Student: One residue stands out at this site: an arginine in the target's last strand, with another arginine two places to either side. The target is an ABM domain-containing protein from Rhodospirillales, and the binder is a 90-residue minibinder.
Target sequence: MQTTTPTGTLAFTVTWEAKPGEVPALTEIVRRFLPLARQESGTQLLTVQQDAADPGKFLFYEIFDDEAAFAAHQEMPHFRELILEQALPRLLKRERTRYTPL
Starting binder sequence: MSDRELAEAFVAELRRRVRERKAAGELDDAAMGRIAEEVVEEFGLDRRQVALAVDLVEYHDAEDGDPAEFRRLMRRLAERFREARERRAR

This is the structural model for those sequences.
């Protein structure tokens, strides 16, 4: 039996480092964002964790069906409203890394 | 101007504004967001494209960035210009 990830599937990690004092707001933003993002038809997986020793460090692991699904994800009103307008100004650093699913 | 040439001009303008803020010591994530919003509007794209603009700036500023990912973002940008042009023609 052959099990392979479909061609075009995208996987990312995203890391955030919070500005001082911003962890409570960022945590609430993420809690509002996740259910909206998870319901997008092209989102296969979206998980988020805080570092056990430093809650100001967040790790997202994300899998999308293809490039179009990822574009649609970034174009959602909740992405602009919660991530770009609210979360981004509260971050010292944000980094996204692309992976090839096995 | 072709959709590809518009995409190239868009990125060039983003880079120009980011370089100016960086040289002045005034670049942070809020400034980057404002630049992205301004350029998206000035080039006639829907404001939902601000995330794409932010990504294009971030990938340009990373010398060790993924050239394939930058090319994918540029293709998306050109497609969004094509769609905007087609909407205006209706």
């Amino acid at each position: 039996m052959q099990t392979t990830t479909p061609t075009g599937t995208l996987a990312f990690t995203v890391t955030w480092e919070a500005k001082p004092g911003e962890v409570p707001a960022l945590t609430e933003i993420v809690r509002r964002f996740l259910p909206l993002a998870r319901q997008e038809s092209g989102t296969q997986l979206l998980t988020v964790q805080q570092d056990a020793a430093d809650p100001g460090k967040f790790l997202f692991y994300e899998i999308f069906d293809d490039e179009a699904a990822f574009a649609a994800h970034q174009e959602m009103p909740h992405f602009r409203e919660l991530i770009l307008e609210q979360a981004l100004p509260r971050l010292l650093k944000r980094e996204r890394t692309r992976y090839t699913p096995l | 101007m072709s959709d590809r040439e518009l995409a190239e001009a868009f990125v060039a303008e983003l880079r120009r504004r980011v370089r100016e803020r960086k040289a002045a010591g005034e670049l942070d994530d809020a400034a980057m967001g404002r630049i992205a919003e301004e350029v998206v509007e000035e080039f006639g794209l829907d404001r939902r494209q601000v995330a794409l603009a932010v990504d294009l700036v971030e990938y340009h500023d990373a010398e060790d960035g993924d050239p394939a990912e930058f090319r994918r973002l540029m293709r998306r940008l050109a497609e969004r210009f094509r769609e905007a042009r087609e909407r205006r023609a209706r």
Which residue is it, and what meets it?

Tutor: It is the target's Arg96, between Arg94 and Arg98. In the starting model, binder Asp55 forms a salt bridge with Arg96, Glu58 with Arg94 and Glu69 with Arg98. The target's helices offer acidic Glu67 and Glu75, plus greasy Leu84 and Leu88. Nothing here was measured in a lab: the structures are modelled, and each effect is called from how a structure prediction model scores the interface. Whether any design really binds is unknown. A mutant replaces the parent sequence only if it is predicted to bind more tightly.

Student: Start with p.Arg72Gln. Binder Arg72, in helix 4, forms a salt bridge with the target's Glu67 and lies against Arg98. What happens with an uncharged side chain?

Tutor: The mutant is predicted to bind far more weakly, so the parent sequence stays. Gln72 keeps no steady contact with the target, and the whole pose shifts; Asp29 and Arg47 also lose their contacts. Losing the charge that pairs with Glu67 is a likely contributor.

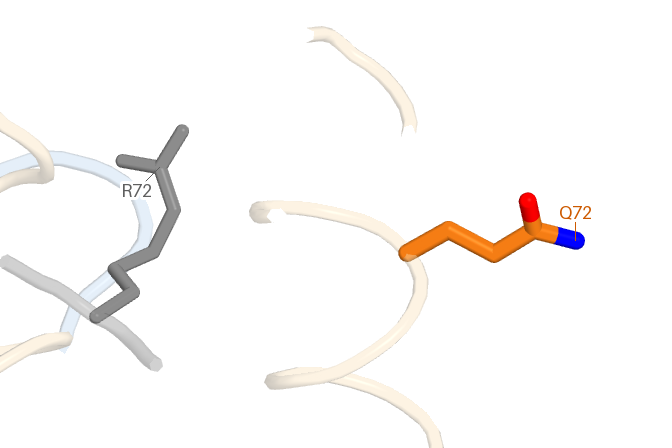
p.Arg72Gln, with the old side chain in gray and the new one in orange, the old binder laid onto the new pose; no target residue is close enough to be drawn. Each close-up shows one of several predicted models, with close polar atoms joined by dashes; the text counts only contacts that most of the models share.

Student: Next, p.Arg47Ala. Arg47 sits near the start of helix 3 and rests against the target's Arg80, despite their like charges.

Tutor: This one is also predicted to bind far more weakly, and the change is dropped. The model no longer settles on a trustworthy placement, so there are no new contacts to read. Alanine is too short to replace the arginine's contact, but that alone hardly explains so large a drop.

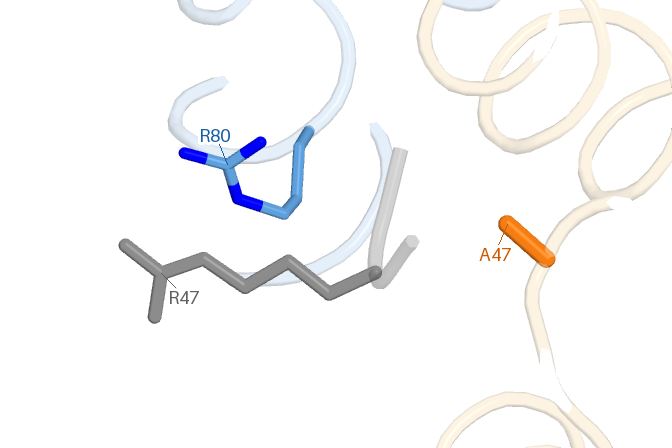
p.Arg47Ala, laid onto the earlier design's pose, with the target's Arg80.

Student: What about p.Arg76Val? Arg76, in helix 4, lies against the target's Ala71 and hydrogen-bonds to Gln74.

Tutor: Predicted binding is far weaker, and the parent sequence is kept. Again no reliable placement emerges. Valine can still touch a greasy neighbor such as Ala71, but it cannot hydrogen-bond to Gln74 through its side chain, which may be part of the cost.

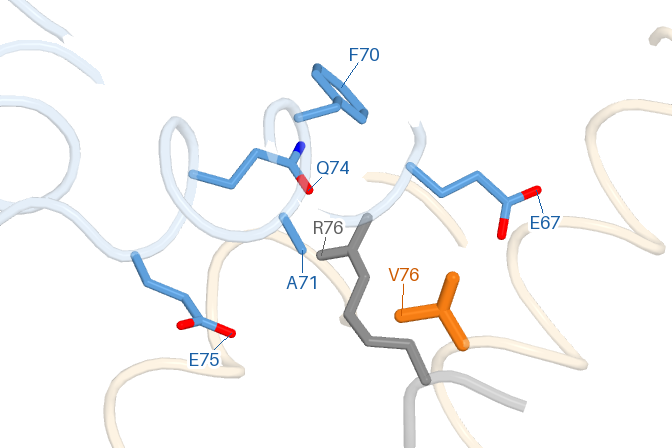
p.Arg76Val, with the target's Glu67, Phe70, Ala71, Gln74 and Glu75.

Student: Now three changes at once: p.Arg48Met + p.Asp55Lys + p.Arg80His. Arg48 rests against the target's Glu75, Asp55 hydrogen-bonds to Gln74 and pairs with Arg96, and binder Arg80 forms a salt bridge with Glu75.

Tutor: The triple mutant is predicted to bind far more weakly, so none of the three is carried forward. The interface is not confidently placed. Lysine at 55 would set positive charge against the target's Arg96, a plausible source of repulsion, but this trial cannot separate the three effects.

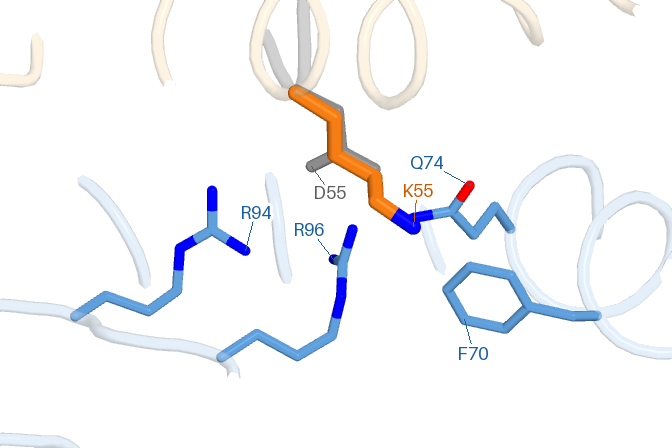
p.Asp55Lys from the triple mutant, laid onto the earlier design's pose, with the target's Phe70, Gln74, Arg94 and Arg96.

Student: Back to position 72, with p.Arg72Lys. The old arginine still bridges to Glu67 and lies along Arg98, and this time the positive charge is kept.

Tutor: Even so, the mutant is predicted to bind far more weakly, and the parent sequence is unchanged. No dependable pose comes out. Positive charge alone therefore seems not to be enough here, though the contacts don't show what lysine lacks.

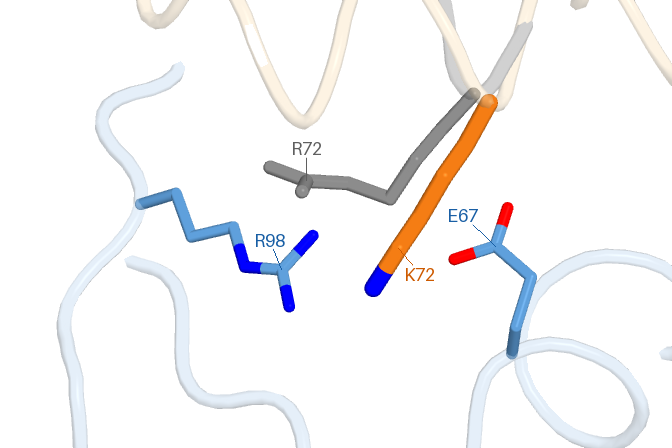
p.Arg72Lys, with the target's Glu67 and Arg98.

Student: Then p.Arg34Gln, in helix 2. Arg34 has no steady contact with the target at all.

Tutor: This mutant is predicted to bind more tightly, so it becomes the parent sequence. Gln34 doesn't touch the target either, and the one listed difference is a loss: Arg47 no longer rests against the target's Arg80. The contacts don't explain the gain.

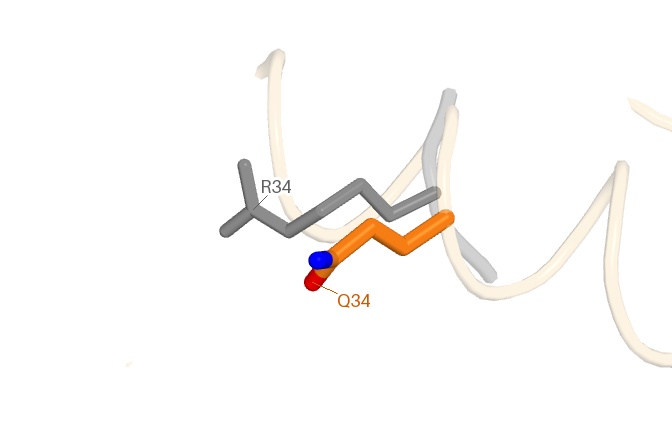
p.Arg34Gln; no target residue is close enough to be drawn.

Student: With Gln34 in place, consider p.Arg72Thr. In this parent, Arg72 lies against the target's Arg98, close to its like charge.

Tutor: The prediction is far weaker binding, and the change is rejected. The model gives no firm placement. Threonine is both shorter and uncharged, so it probably cannot cover the same surface.

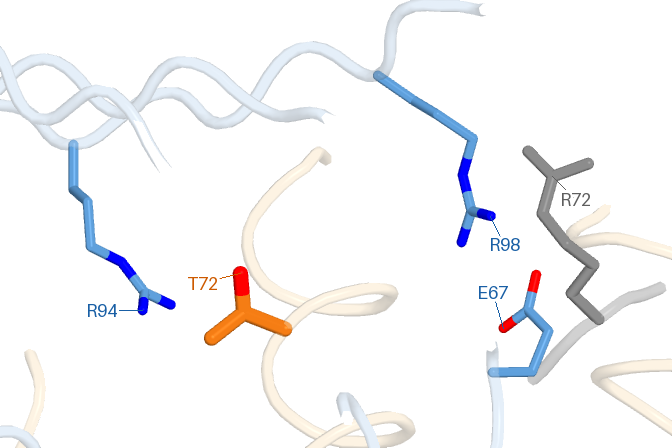
p.Arg72Thr, laid onto the earlier design's pose, with the target's Glu67, Arg94 and Arg98.

Student: Another triple: p.Arg48Tyr + p.Ala51Ile + p.Arg80His. Arg48 touches the target's Glu75, Ala51 nestles against Gln74 and Phe79, and binder Arg80 pairs with Glu75.

Tutor: Together they are predicted to bind far more weakly, and the parent sequence stands. No confident arrangement is left to inspect. Histidine is usually a weaker partner for an acid than arginine, and isoleucine is bulkier than alanine, but the blame can't be divided.

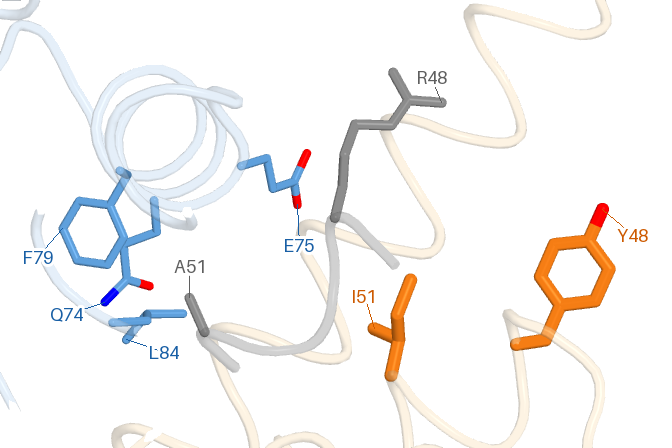
p.Arg48Tyr and p.Ala51Ile from the triple mutant, laid onto the earlier design's pose, with the target's Gln74, Glu75, Phe79 and Leu84.

Student: Can we test size at position 51 alone, with p.Ala51Met? The alanine sits in helix 3 against the target's Gln74 and Phe79.

Tutor: The mutant is predicted to bind more weakly, a plain drop rather than a collapse, so Ala51 stays. Met51 keeps Phe79, leaves Gln74 and reaches Arg94. Glu69 gains a salt bridge with Arg96, while Arg47 loses one with Glu85. The longer side chain may simply be too big for this spot.

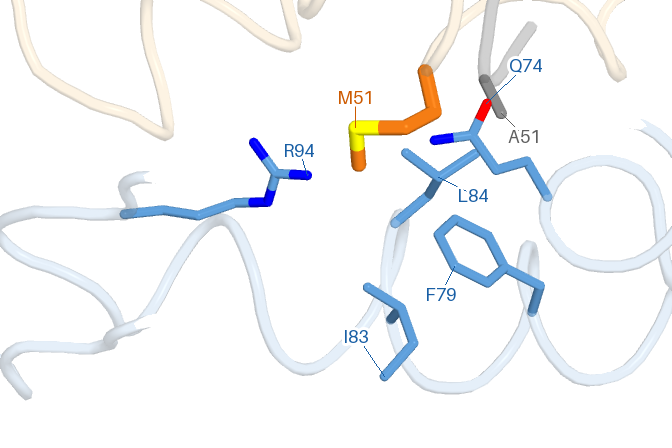
p.Ala51Met, with the target's Gln74, Phe79, Ile83, Leu84 and Arg94.

Student: Next is p.Glu69Gln. Glu69, in helix 4, forms a salt bridge with the target's Arg98.

Tutor: Binding is predicted to be far weaker, and the glutamate remains. The pose is no longer reliable. Glutamine is nearly the same size but carries no charge, so the lost attraction to arginine is the likely reason.

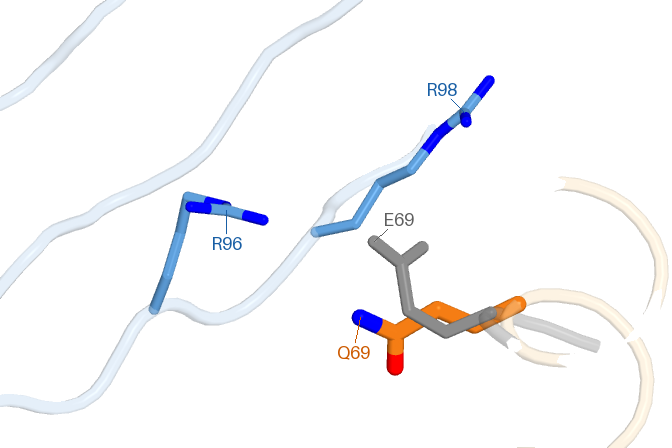
p.Glu69Gln, with the target's Arg96 and Arg98.

Student: And p.Arg80Ala, on its own this time? Binder Arg80 forms a salt bridge with the target's Glu75.

Tutor: Alone, it is still predicted to bind far more weakly, so the arginine is kept. Ala80 has no steady contact, and Glu69 loses its bridge to Arg98 as well. Removing the positive partner of Glu75 probably matters.

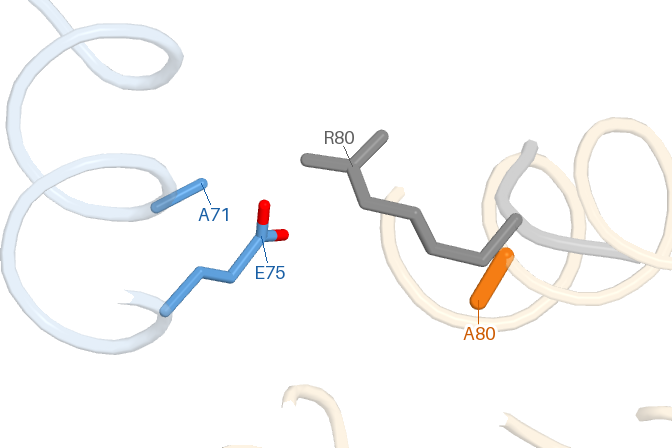
p.Arg80Ala, with the target's Ala71 and Glu75.

Student: Now p.Asp29Asn, in helix 2. Asp29 only grazes the target's Leu88 and Leu91.

Tutor: This mutant is predicted to bind more tightly and becomes the parent sequence. Asn29 rests against Leu88, and its side chain hydrogen-bonds to the backbone of Leu91. An uncharged polar group may suit this greasy edge better than a full negative charge.

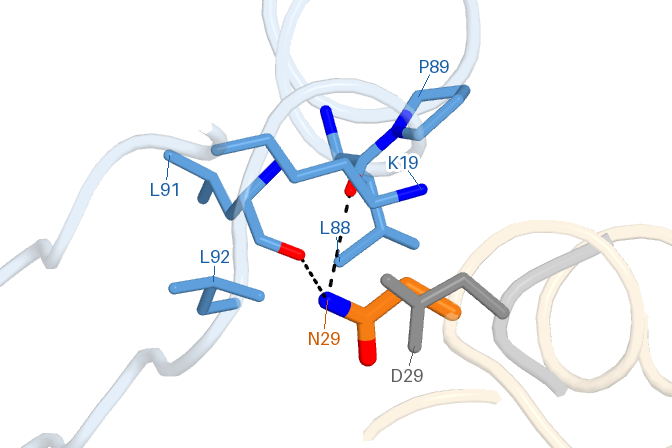
p.Asp29Asn, with the target's Lys19, Leu88, Pro89, Leu91 and Leu92.

Student: Three more together: p.Met32Lys + p.Arg47Pro + p.His60Phe. Met32 and His60 have no steady target contact, while Arg47 pairs with the target's Glu85 and sits near the like charge of Arg80.

Tutor: The triple mutant is predicted to bind more tightly, so all three changes enter the parent sequence. Lys32 and Phe60 still make no steady contact, and Pro47 has only a marginal one with Arg80. Glu69 gains a bridge to Arg96, while Arg72 loses its bridge to Glu67. Easing the like charges near Arg80 could help, but no single change can be credited.

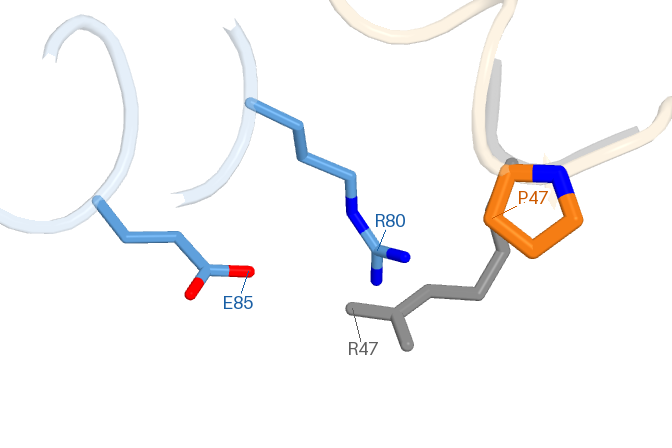
p.Arg47Pro from the triple mutant, with the target's Arg80 and Glu85.

Student: From that parent, p.Arg76Trp. Arg76 still touches the target's Ala71 and hydrogen-bonds to Gln74.

Tutor: It is predicted to bind more weakly, so Arg76 stays. Trp76 spreads over Glu67, Ala68 and Ala71 but gives up Gln74. Nearby, Arg72 shifts from Arg98 toward Glu67 and Phe70, and Glu69 loses Arg98. The added aromatic surface apparently doesn't repay those lost contacts.

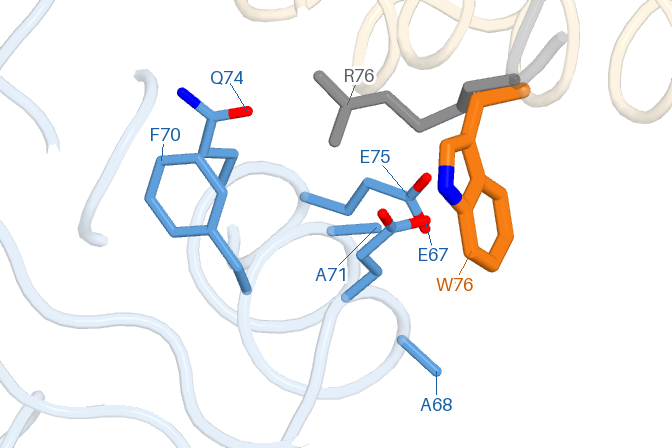
p.Arg76Trp, with the target's Glu67, Ala68, Phe70, Ala71, Gln74 and Glu75.

Student: What does p.Arg48Glu do? It reverses the charge of a residue resting against the target's Glu75.

Tutor: Predicted binding is about the same, and the parent sequence is retained. Glu48 still touches Glu75, now as a like charge. Any repulsion seems to be tolerated, perhaps because binder Arg80 also pairs with Glu75.

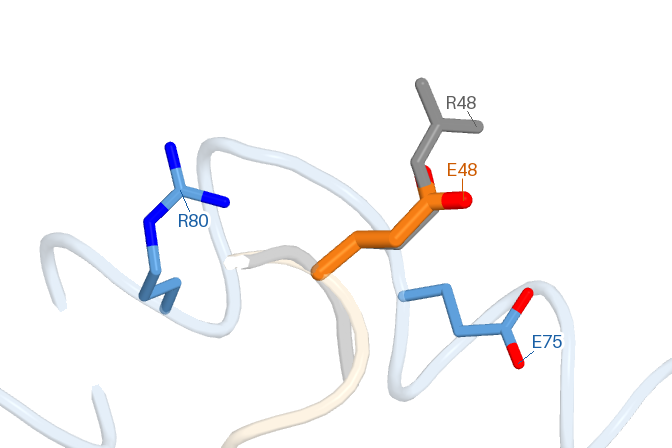
p.Arg48Glu, with the target's Glu75 and Arg80.

Student: Then p.Phe70Tyr, in the binder's helix 4. This Phe70 has no steady contact with the target.

Tutor: There is essentially no predicted change, and the parent sequence stays. Tyr70 makes no steady contact either. The two aromatic rings are close in size, and the added hydroxyl finds no partner on the target.

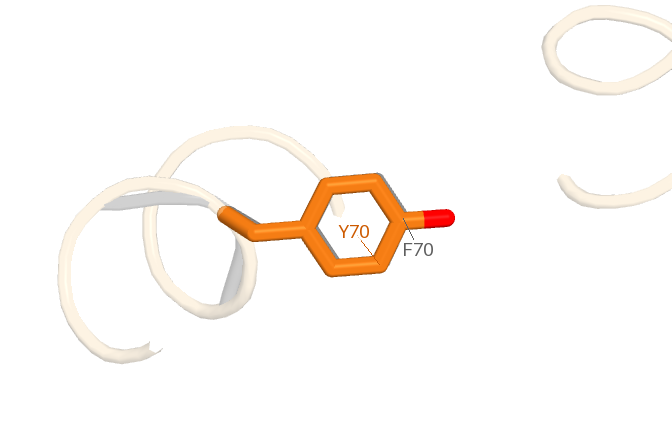
p.Phe70Tyr; no target residue is close enough to be drawn.

Student: Last, p.Arg48Ser, with the arginine again resting against the target's Glu75.

Tutor: The mutant is predicted to bind about as tightly as its parent, so nothing is carried forward. Ser48 still touches Glu75 despite being small and uncharged, which suggests that this position depends little on charge.

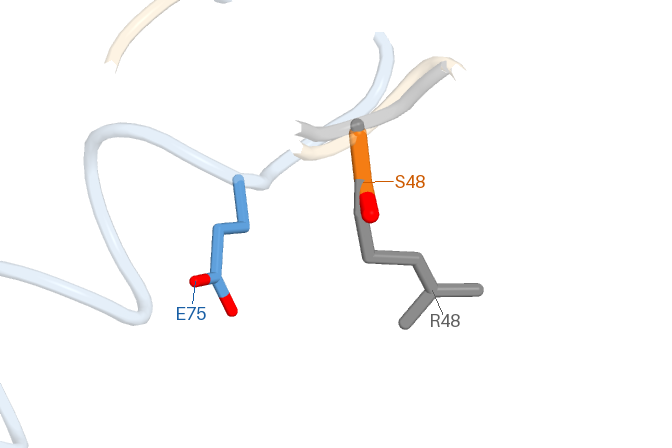
p.Arg48Ser, with the target's Glu75.

Student: So which design finishes best?

Tutor: The one carrying p.Asp29Asn + p.Met32Lys + p.Arg34Gln + p.Arg47Pro + p.His60Phe. It is predicted to bind far more tightly than the starting design.
Final binder sequence: MSDRELAEAFVAELRRRVRERKAAGELDNAAKGQIAEEVVEEFGLDPRQVALAVDLVEYFDAEDGDPAEFRRLMRRLAERFREARERRAR

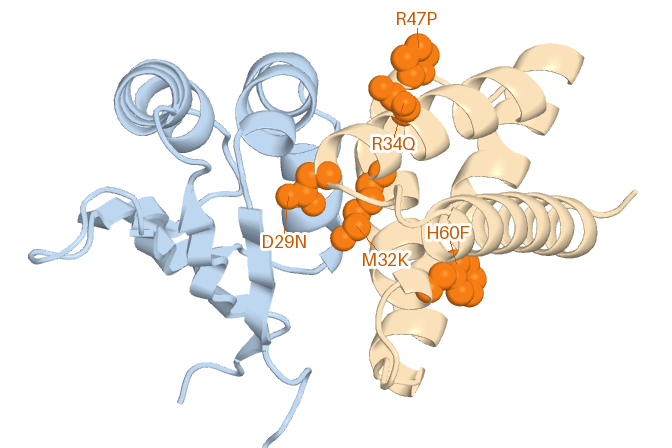
The whole final complex, with the target in pale blue, the binder in pale orange and the side chains that differ from the start as orange spheres.

Student: What does this target want from a binder?

Tutor: The predictions favor acids facing its arginine strand. Glu69 has the clearest support, since glutamine fails there; Asp55 was changed only within a triple, and Glu58 was never tested. They also favor arginine at 72, where glutamine, lysine and threonine all fail, and at 76, where valine and tryptophan both lose. Arg80, facing the target's Glu75, should stay positive: alanine fails alone, and histidine appears only in failed triples.

Position 51 favors a small residue, since methionine costs binding. Position 29 favors asparagine over aspartate beside the leucines. Position 48 is forgiving, accepting glutamate or serine. Position 47 remains unsettled: alanine failed in the starting design, yet proline belongs to a favorable triple. Above all, avoid stripping charge from 69 or 80, or trading Arg76's polar reach for greasy bulk.